Target, the probable endolytic peptidoglycan transglycosylase RlpA: MRRIFLISALIFLASCAPGGHQWVEYGIASWYGPGFHGRRTASGEVFDMYKLTAAHNHLPFGTIVEVTNLENGKKVTVRINDRGPHKRGRIIDLSYRAAQKIGLIGPGLARVRVRVLKWGKRP

Starting nanobody, numbered sequentially along the chain: EVQLVESGGGLVQPGGSLRLSCTASGMIYSIDNMGWYRQAPGNQRELAATINNKGKINYADSVKGRFTISRDKNTVYLQMNSLKPEDTAVYYCHLFYRDEYGEPHHYWGQGTQVTVSS

Backbone model:
Amino acid sequence: MRRIFLISALIFLASCAPGGHQWVEYGIASWYGPGFHGRRTASGEVFDMYKLTAAHNHLPFGTIVEVTNLENGKKVTVRINDRGPHKRGRIIDLSYRAAQKIGLIGPGLARVRVRVLKWGKRP
Amino acid sequence: EVQLVESGGGLVQPGGSLRLSCTASGMIYSIDNMGWYRQAPGNQRELAATINNKGKINYADSVKGRFTISRDKNTVYLQMNSLKPEDTAVYYCHLFYRDEYGEPHHYWGQGTQVTVSS
Repeated sequence: MRRIFLISALIFLASCAPGGHQWVEYGIASWYGPGFHGRRTASGEVFDMYKLTAAHNHLPFGTIVEVTNLENGKKVTVRINDRGPHKRGRIIDLSYRAAQKIGLIGPGLARVRVRVLKWGKRP
Repeated sequence: EVQLVESGGGLVQPGGSLRLSCTASGMIYSIDNMGWYRQAPGNQRELAATINNKGKINYADSVKGRFTISRDKNTVYLQMNSLKPEDTAVYYCHLFYRDEYGEPHHYWGQGTQVTVSS
């Protein structure tokens, strides 16, 4: 039997549950921090590696996501304020603090689930 | 392949000093940042001190004024003064860069033990 994780993350695809849709994406996360601390992100915001933020290629700036490290079950909530990553299979780059919260610092890469909690308004 | 070799760890009394060094070798395309992270038993690995390719330094609050990081090309040093038992940890050298496609690359040393005990 093929394992097809239905990525039902077409914009607001209805589940059978009242209250709406879940946007969910699976892929590989990495992290960045001290080398870029104090530089401007793609949103124009000054990058602070101690804040719970992340880079994503497509989610609107200001979007709030839950990132689950599927290898240890740890979760962190982050705000999208940057663009990247550009490598195939890589879906999100976390700040230092966010990566620390889900045990990503040492491993450098982890398989994650990204779930939108609140959509941002900026492109 | 990048290789990081740490040295300088050991056992020291409270108030003492140690100097760590780490040399990066192998196929090094770029260095955006080098530094030291530490991990005590039961804790998450945490930043202690880093220095980027423009000389900008970042210290954890817990080590400011006691630790000094410096870099000479592919070698990074950590001078640790006024050591406290709370500084007991494995210290890992870290090298980071983004390649021309924006992909982050993280490299770690094997770690060197620092033990501060009375």

All structures and binding effects here were computed, and none is an experimental finding.

## Step 1: D32E+N33E+T50S

In the nanobody's CDR1, Asp32 grazed target Gly35 and Phe36, and Asn33 lay against Pro34 and Gly35. Thr50, in CDR2, also met Pro34. Set against the starting design, the first reference, the variant showed inferior predicted binding. Glu33 hydrogen-bonded to the target's Gly35 backbone and Ser50 kept Pro34, but contacts with target Trp31, Tyr32 and Met49 were lost elsewhere, which may have outweighed the new bonds.

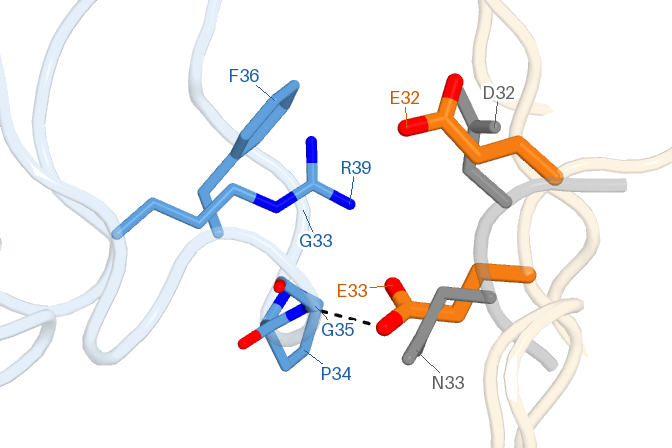
N33E and D32E near target Pro34, Gly35 and Phe36, with old side chains gray, new ones orange and target residues blue. Only one of the repeated predictions is pictured each time, with dashes for its possible hydrogen bonds; the text counts only contacts that most of the models share.

## Step 2: T50R+K56F

Binder Thr50 rested on target Pro34, while Lys56, also in CDR2, brushed His37. The pair made for a far worse predicted binder. Arg50 still reached Pro34, Phe56 found no steady partner, and binder Asn58 lost target Met49. A long, charged side chain may suit the nonpolar proline ring poorly, though neither mutation was tried alone.

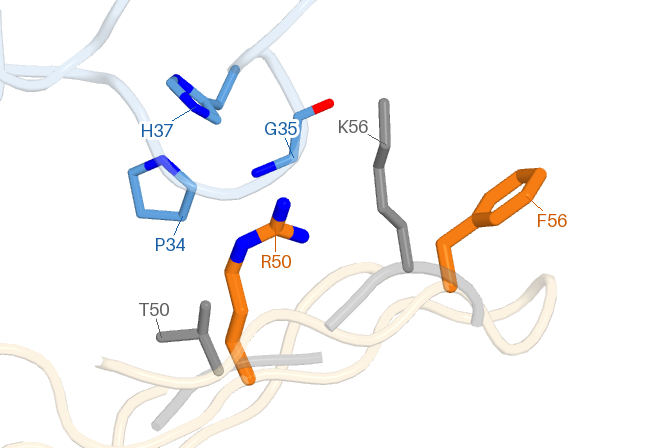
T50R and K56F beside target Pro34, Gly35 and His37.

## Step 3: D32L+T50I+H94Q

Besides Asp32 near target Gly35 and Thr50 on Pro34, this step changed CDR3 His94, which leaned on target Trp31. The variant was classed as strongly affinity-lowering in the prediction. Ile50 kept Pro34, but Leu32 made no lasting contact and Gln94 hardly reached Trp31. Binder Asn33 and Asn58 also lost Pro34 and Met49, respectively, suggesting a general loosening of nonpolar contact.

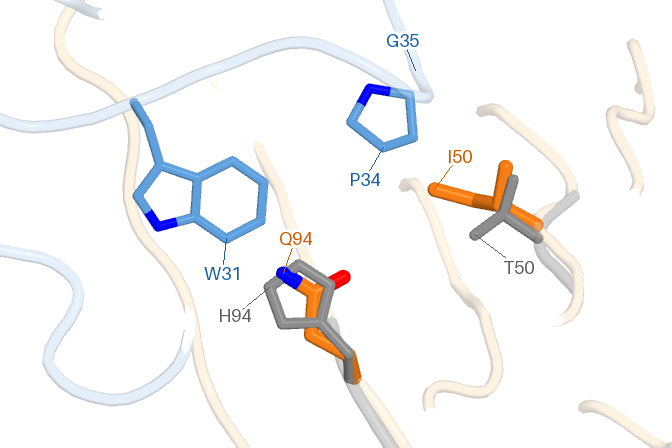
T50I and H94Q with target Trp31, Pro34 and Gly35.

## Step 4: T50Y+N53S+Y59I

Within CDR2, Thr50 touched target Pro34, while Asn53 and Tyr59 only skimmed target Arg39 and Tyr50. According to the structural model, binding was essentially unaffected, and the reference stayed. The binder's new Tyr50 spanned Pro34 and Met49, perhaps making up for Asn58 leaving Met49, while Ser53 and Ile59 had no steady contacts. Bulk alone at position 50 therefore seemed unlikely to explain the earlier losses.

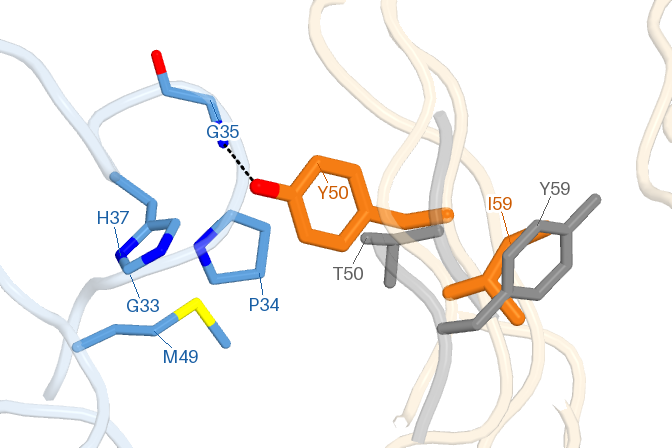
T50Y and Y59I near target Pro34, His37 and Met49.

## Step 5: R98F+H106W

In CDR3, Arg98 lay on target Tyr32 and Phe36 and formed a salt bridge with Asp93. His106 sat against target Trp31 and hydrogen-bonded to its backbone. If tested, this variant would be expected to fall far behind the reference. The model could not place it reliably, so its contacts were unknown. Removing two polar anchors together was a plausible cause.

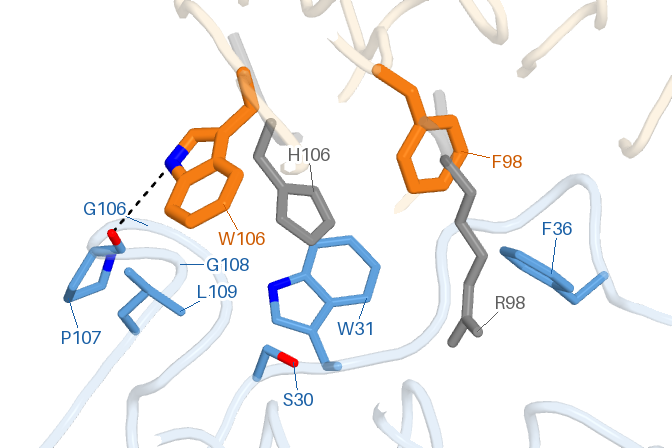
H106W and R98F with target Trp31, Phe36 and Gly108.

## Step 6: Y59H+R98H+H106L

Binder Arg98 and His106, with their links to target Asp93 and Trp31, were changed again, along with Tyr59 at the fringe of target Tyr50. Compared with the reference, predicted binding was far inferior. Again no trustworthy pose emerged. Leucine cannot form a side-chain hydrogen bond and histidine lacks arginine's reach, but their effects could not be separated.

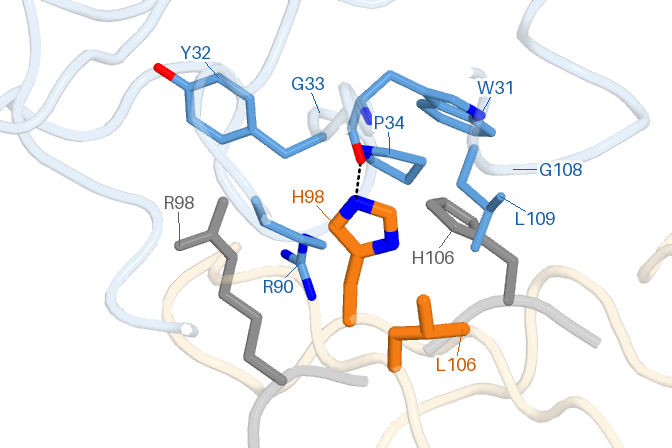
R98H and H106L near target Trp31, Tyr32 and Arg90.

## Step 7: F96E+E103D

In CDR3, Phe96 contacted target Tyr32 and Phe36, while Glu103 lay along Lys87 and formed a salt bridge with Arg90. These mutations gave a better predicted binder, which became the reference. Glu96 hydrogen-bonded to the target's Gly35 backbone. The shorter Asp103 settled against Pro85, His86 and Lys87, bonding to the backbones of the latter two, and binder Pro104 gained a backbone bond to Arg90.

The salt bridges from positions 98 and 103 both disappeared, and Asp103 sat near the like-charged target Asp93. Bonds to the target's exposed loop backbone apparently more than compensated, though the credit belonged to the pair.

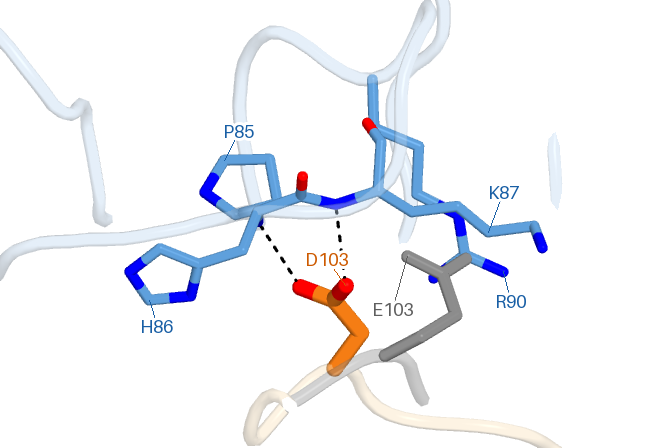
E103D with target Pro85, His86, Lys87 and Arg90.

## Step 8: Y101F+D103Y+H106M

Binder Tyr101 made a backbone bond to target His86, Asp103 held the backbone of His86 and Lys87, and His106 bonded to Trp31. The variant was rated affinity-lowering by the model. Phe101 and Tyr103 had no stable contacts, Pro104 lost its bond to target Arg90, and Met106 touched Trp31 without a hydrogen bond. The less polar side chains seemed to have released CDR3 from its backbone anchors.

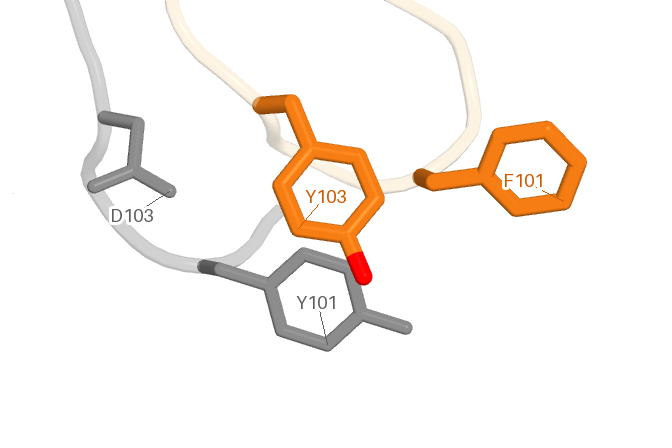
D103Y and Y101F, with the old binder laid onto the new pose and no target residue close enough to draw.

## Step 9: K54R+R98P

CDR2 Lys54 sat near the like-charged target Arg39, and Arg98 now only grazed Tyr32 and Phe36. In the model, the mutations left binding about the same, and they were not kept. Arg54 had no steady partner, while Pro98 rested on Phe36. With its salt bridge already gone, Arg98 appeared replaceable.

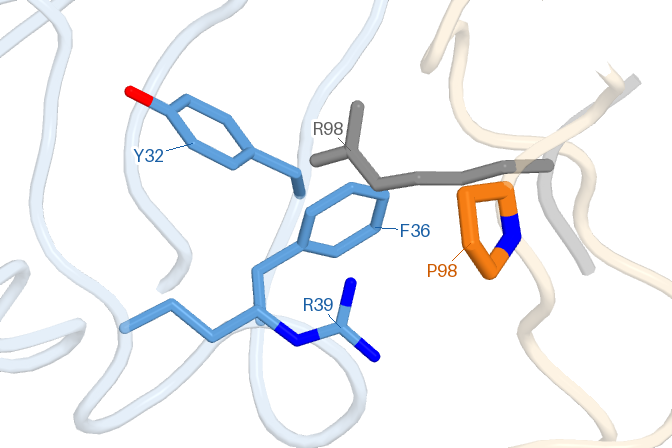
R98P near target Tyr32, Phe36 and Arg39.

## Step 10: E96S+R98W

Binder Glu96 bonded to the target's Gly35 backbone, and Arg98 lightly touched Tyr32 and Phe36. In a test, the variant should come out level with the reference, which was retained. Ser96 lost the bond, but Trp98 lay against Tyr32, and framework Gln44 and Arg45 picked up target Gln100. Either the gains offset the loss or the Glu96 bond contributed little.

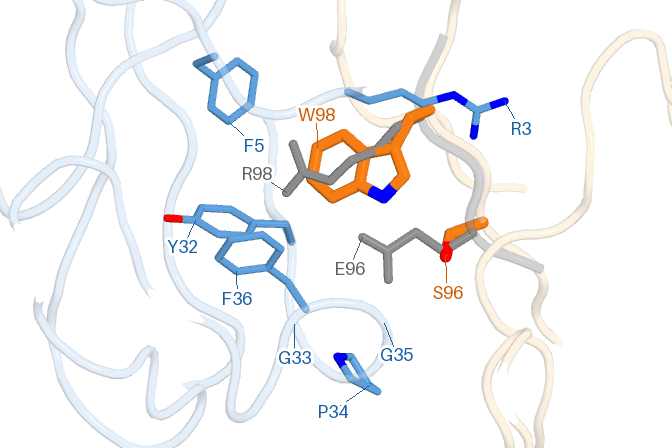
R98W and E96S near target Tyr32, Gly35 and Phe36.

## Step 11: N52I+N53E+H106N

In CDR2, Asn52 skimmed target Pro34 and Gly35, and Asn53 skimmed Arg39. His106 was anchored on target Trp31. Measured against the reference only in the model, binding was weaker. Ile52 remained marginal and Glu53 formed no steady pair with Arg39, yet Asn106 preserved both the backbone bond and the contact with Trp31. These contacts did not explain the decline.

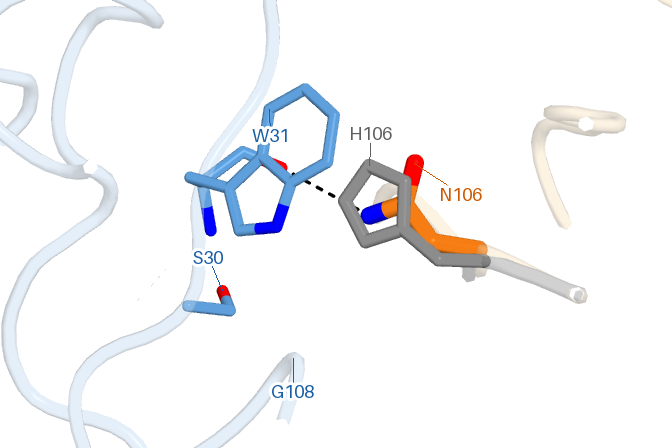
H106N beside target Ser30, Trp31 and Gly108.

## Step 12: K56F+R98K

Binder Lys56 now hydrogen-bonded to the target's His37 backbone, while Arg98 remained at the edge of Tyr32 and Phe36. The result was an essentially unchanged predicted binder, so the reference stood. Phe56 lost the bond, but Lys98 lay against both aromatic rings, possibly compensating. This tolerance of K56F cast suspicion on T50R in step 2, although the background differed.

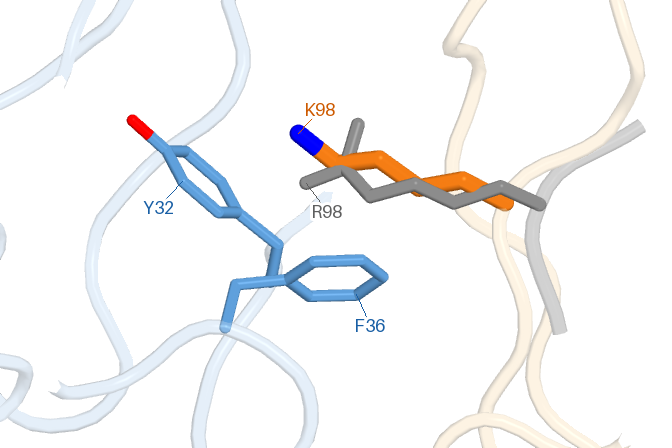
R98K with target Tyr32 and Phe36.

## Step 13: K54R+K56M+Y101D

Binder Lys54 lay near target Arg39, Lys56 bonded to the His37 backbone, and Tyr101 made its backbone bond to His86. The variant was predicted to be affinity-enhancing and became the reference. Arg54 bonded to the backbones of Gly35 and His37 and lay against Arg39 despite their shared charge, while Met56 rested on His37. Asp101 kept the His86 bond, binder Asn52 gained one to the Pro34 backbone, and His105 met target Lys87.

K54R had brought no gain alongside R98P in step 9, so its value probably depended on context. Methionine may have freed the His37 backbone for arginine, which can donate several hydrogen bonds at once.

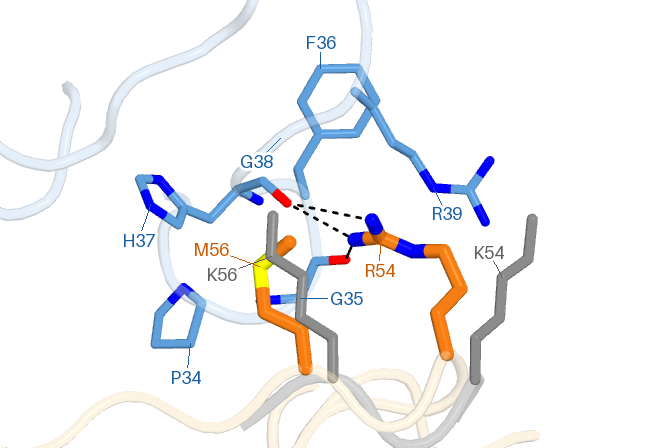
K54R and K56M along target Gly35, His37 and Arg39.

## Step 14: R54Y+H106R

Binder Arg54 held the backbone of target Gly35 and His37, and His106 that of Trp31. According to the model, these mutations sharply decreased binding. Tyr54 kept only the contact with Arg39, and binder Asn52 and Glu96 lost bonds to Pro34 and Gly33. Arg106 still bonded to Trp31 and added target Gly108. The broken network around CDR2 was the more visible explanation, though a cost from Arg106 could not be excluded.

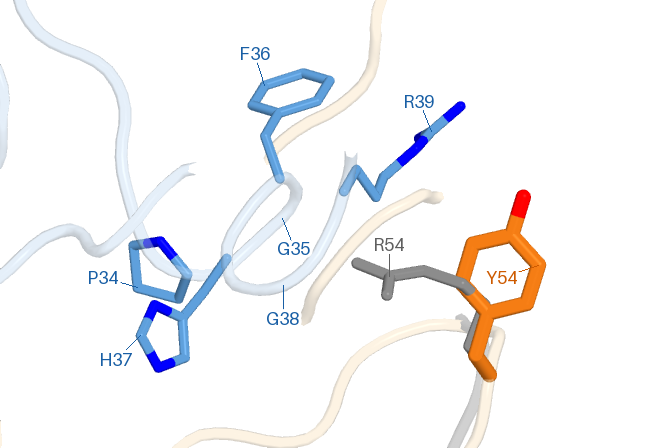
R54Y beside target Gly35, His37 and Arg39.

## Step 15: D32Y+N58I+R98L

Binder Asp32 brushed target Gly35, Asn58 lay on Met49, and Arg98 grazed Tyr32 and Phe36. If made, the variant would be expected to trail the reference. Tyr32 of the binder found no steady partner, Leu98 met Phe36, and Ile58 shifted to Pro34 and His37. Asn52 and Arg54 lost their bonds to that loop's backbone, perhaps because isoleucine intruded on it.

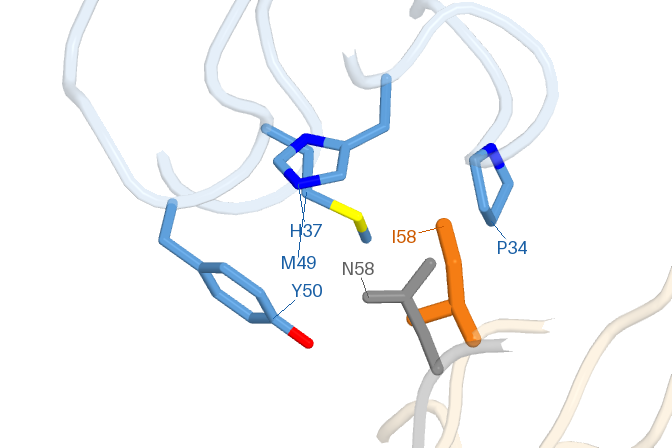
N58I among target Pro34, His37, Met49 and Tyr50.

## Step 16: N52T+R98L+H105N

Binder Asn52 bonded to the target's Pro34 backbone, Arg98 skirted Tyr32 and Phe36, and His105 rested on Lys87. Set beside the reference, the variant had inferior computed binding. Asn105 gained a bond to target Arg90 and Leu98 stayed marginal. Thr52 lost the Pro34 bond, and Arg54 let go of Gly35, His37 and Arg39. Asn52 may have supported Arg54, although R98L was also present when those bonds broke in step 15.

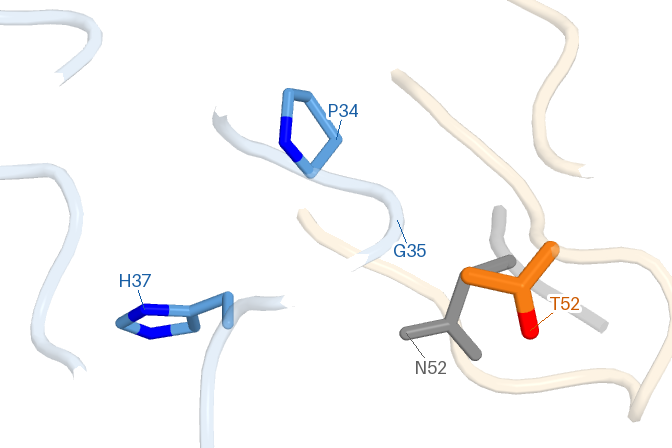
N52T near target Pro34, Gly35 and His37.

## The resulting design

The best design came from step 13 and carried K54R+K56M+F96E+Y101D+E103D. It had a confidently modelled interface and better predicted binding than the start.

Final sequence: EVQLVESGGGLVQPGGSLRLSCTASGMIYSIDNMGWYRQAPGNQRELAATINNRGMINYADSVKGRFTISRDKNTVYLQMNSLKPEDTAVYYCHLEYRDEDGDPHHYWGQGTQVTVSS

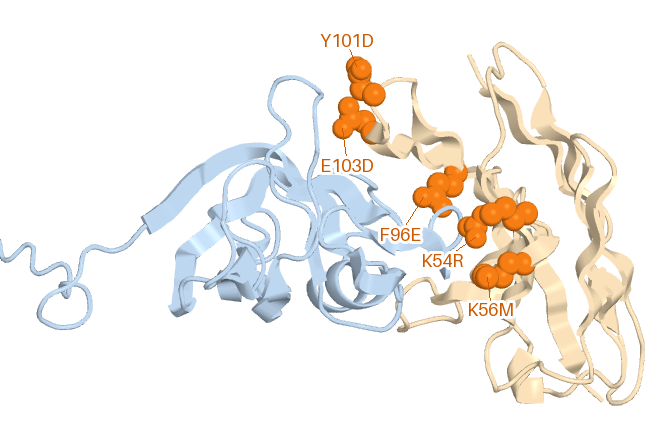
The final complex, with the target pale blue, the binder pale orange and side chains that differ from the start as orange spheres.

The predictions favored polar side chains that reach exposed backbone on two target loops. Along target Gly33 to His37, these were binder Asn52, Arg54 and the more dispensable Glu96, with nonpolar Met56 against His37. At target Pro85 to Arg90, they favored a short acidic side chain at 103, supported by main-chain bonds from 101 and 104. Salt bridges were not essential, and nearby like charges were tolerated.

The favored designs also kept framework Tyr37, Leu47 and Trp108 over the patch formed by target Trp31, Tyr96 and Ile105, though these were never varied. Histidine at 106 on Trp31 looked safest, since every variant replacing it fared worse, always with other mutations present. Pro34 was served by threonine or tyrosine at 50, and position 98 accepted several side chains once its salt bridge was gone. The predictions argued against trading the backbone-binding residues at 52, 54 and 103 for aromatic or branched ones, and against added hydrophobic contact that costs those bonds.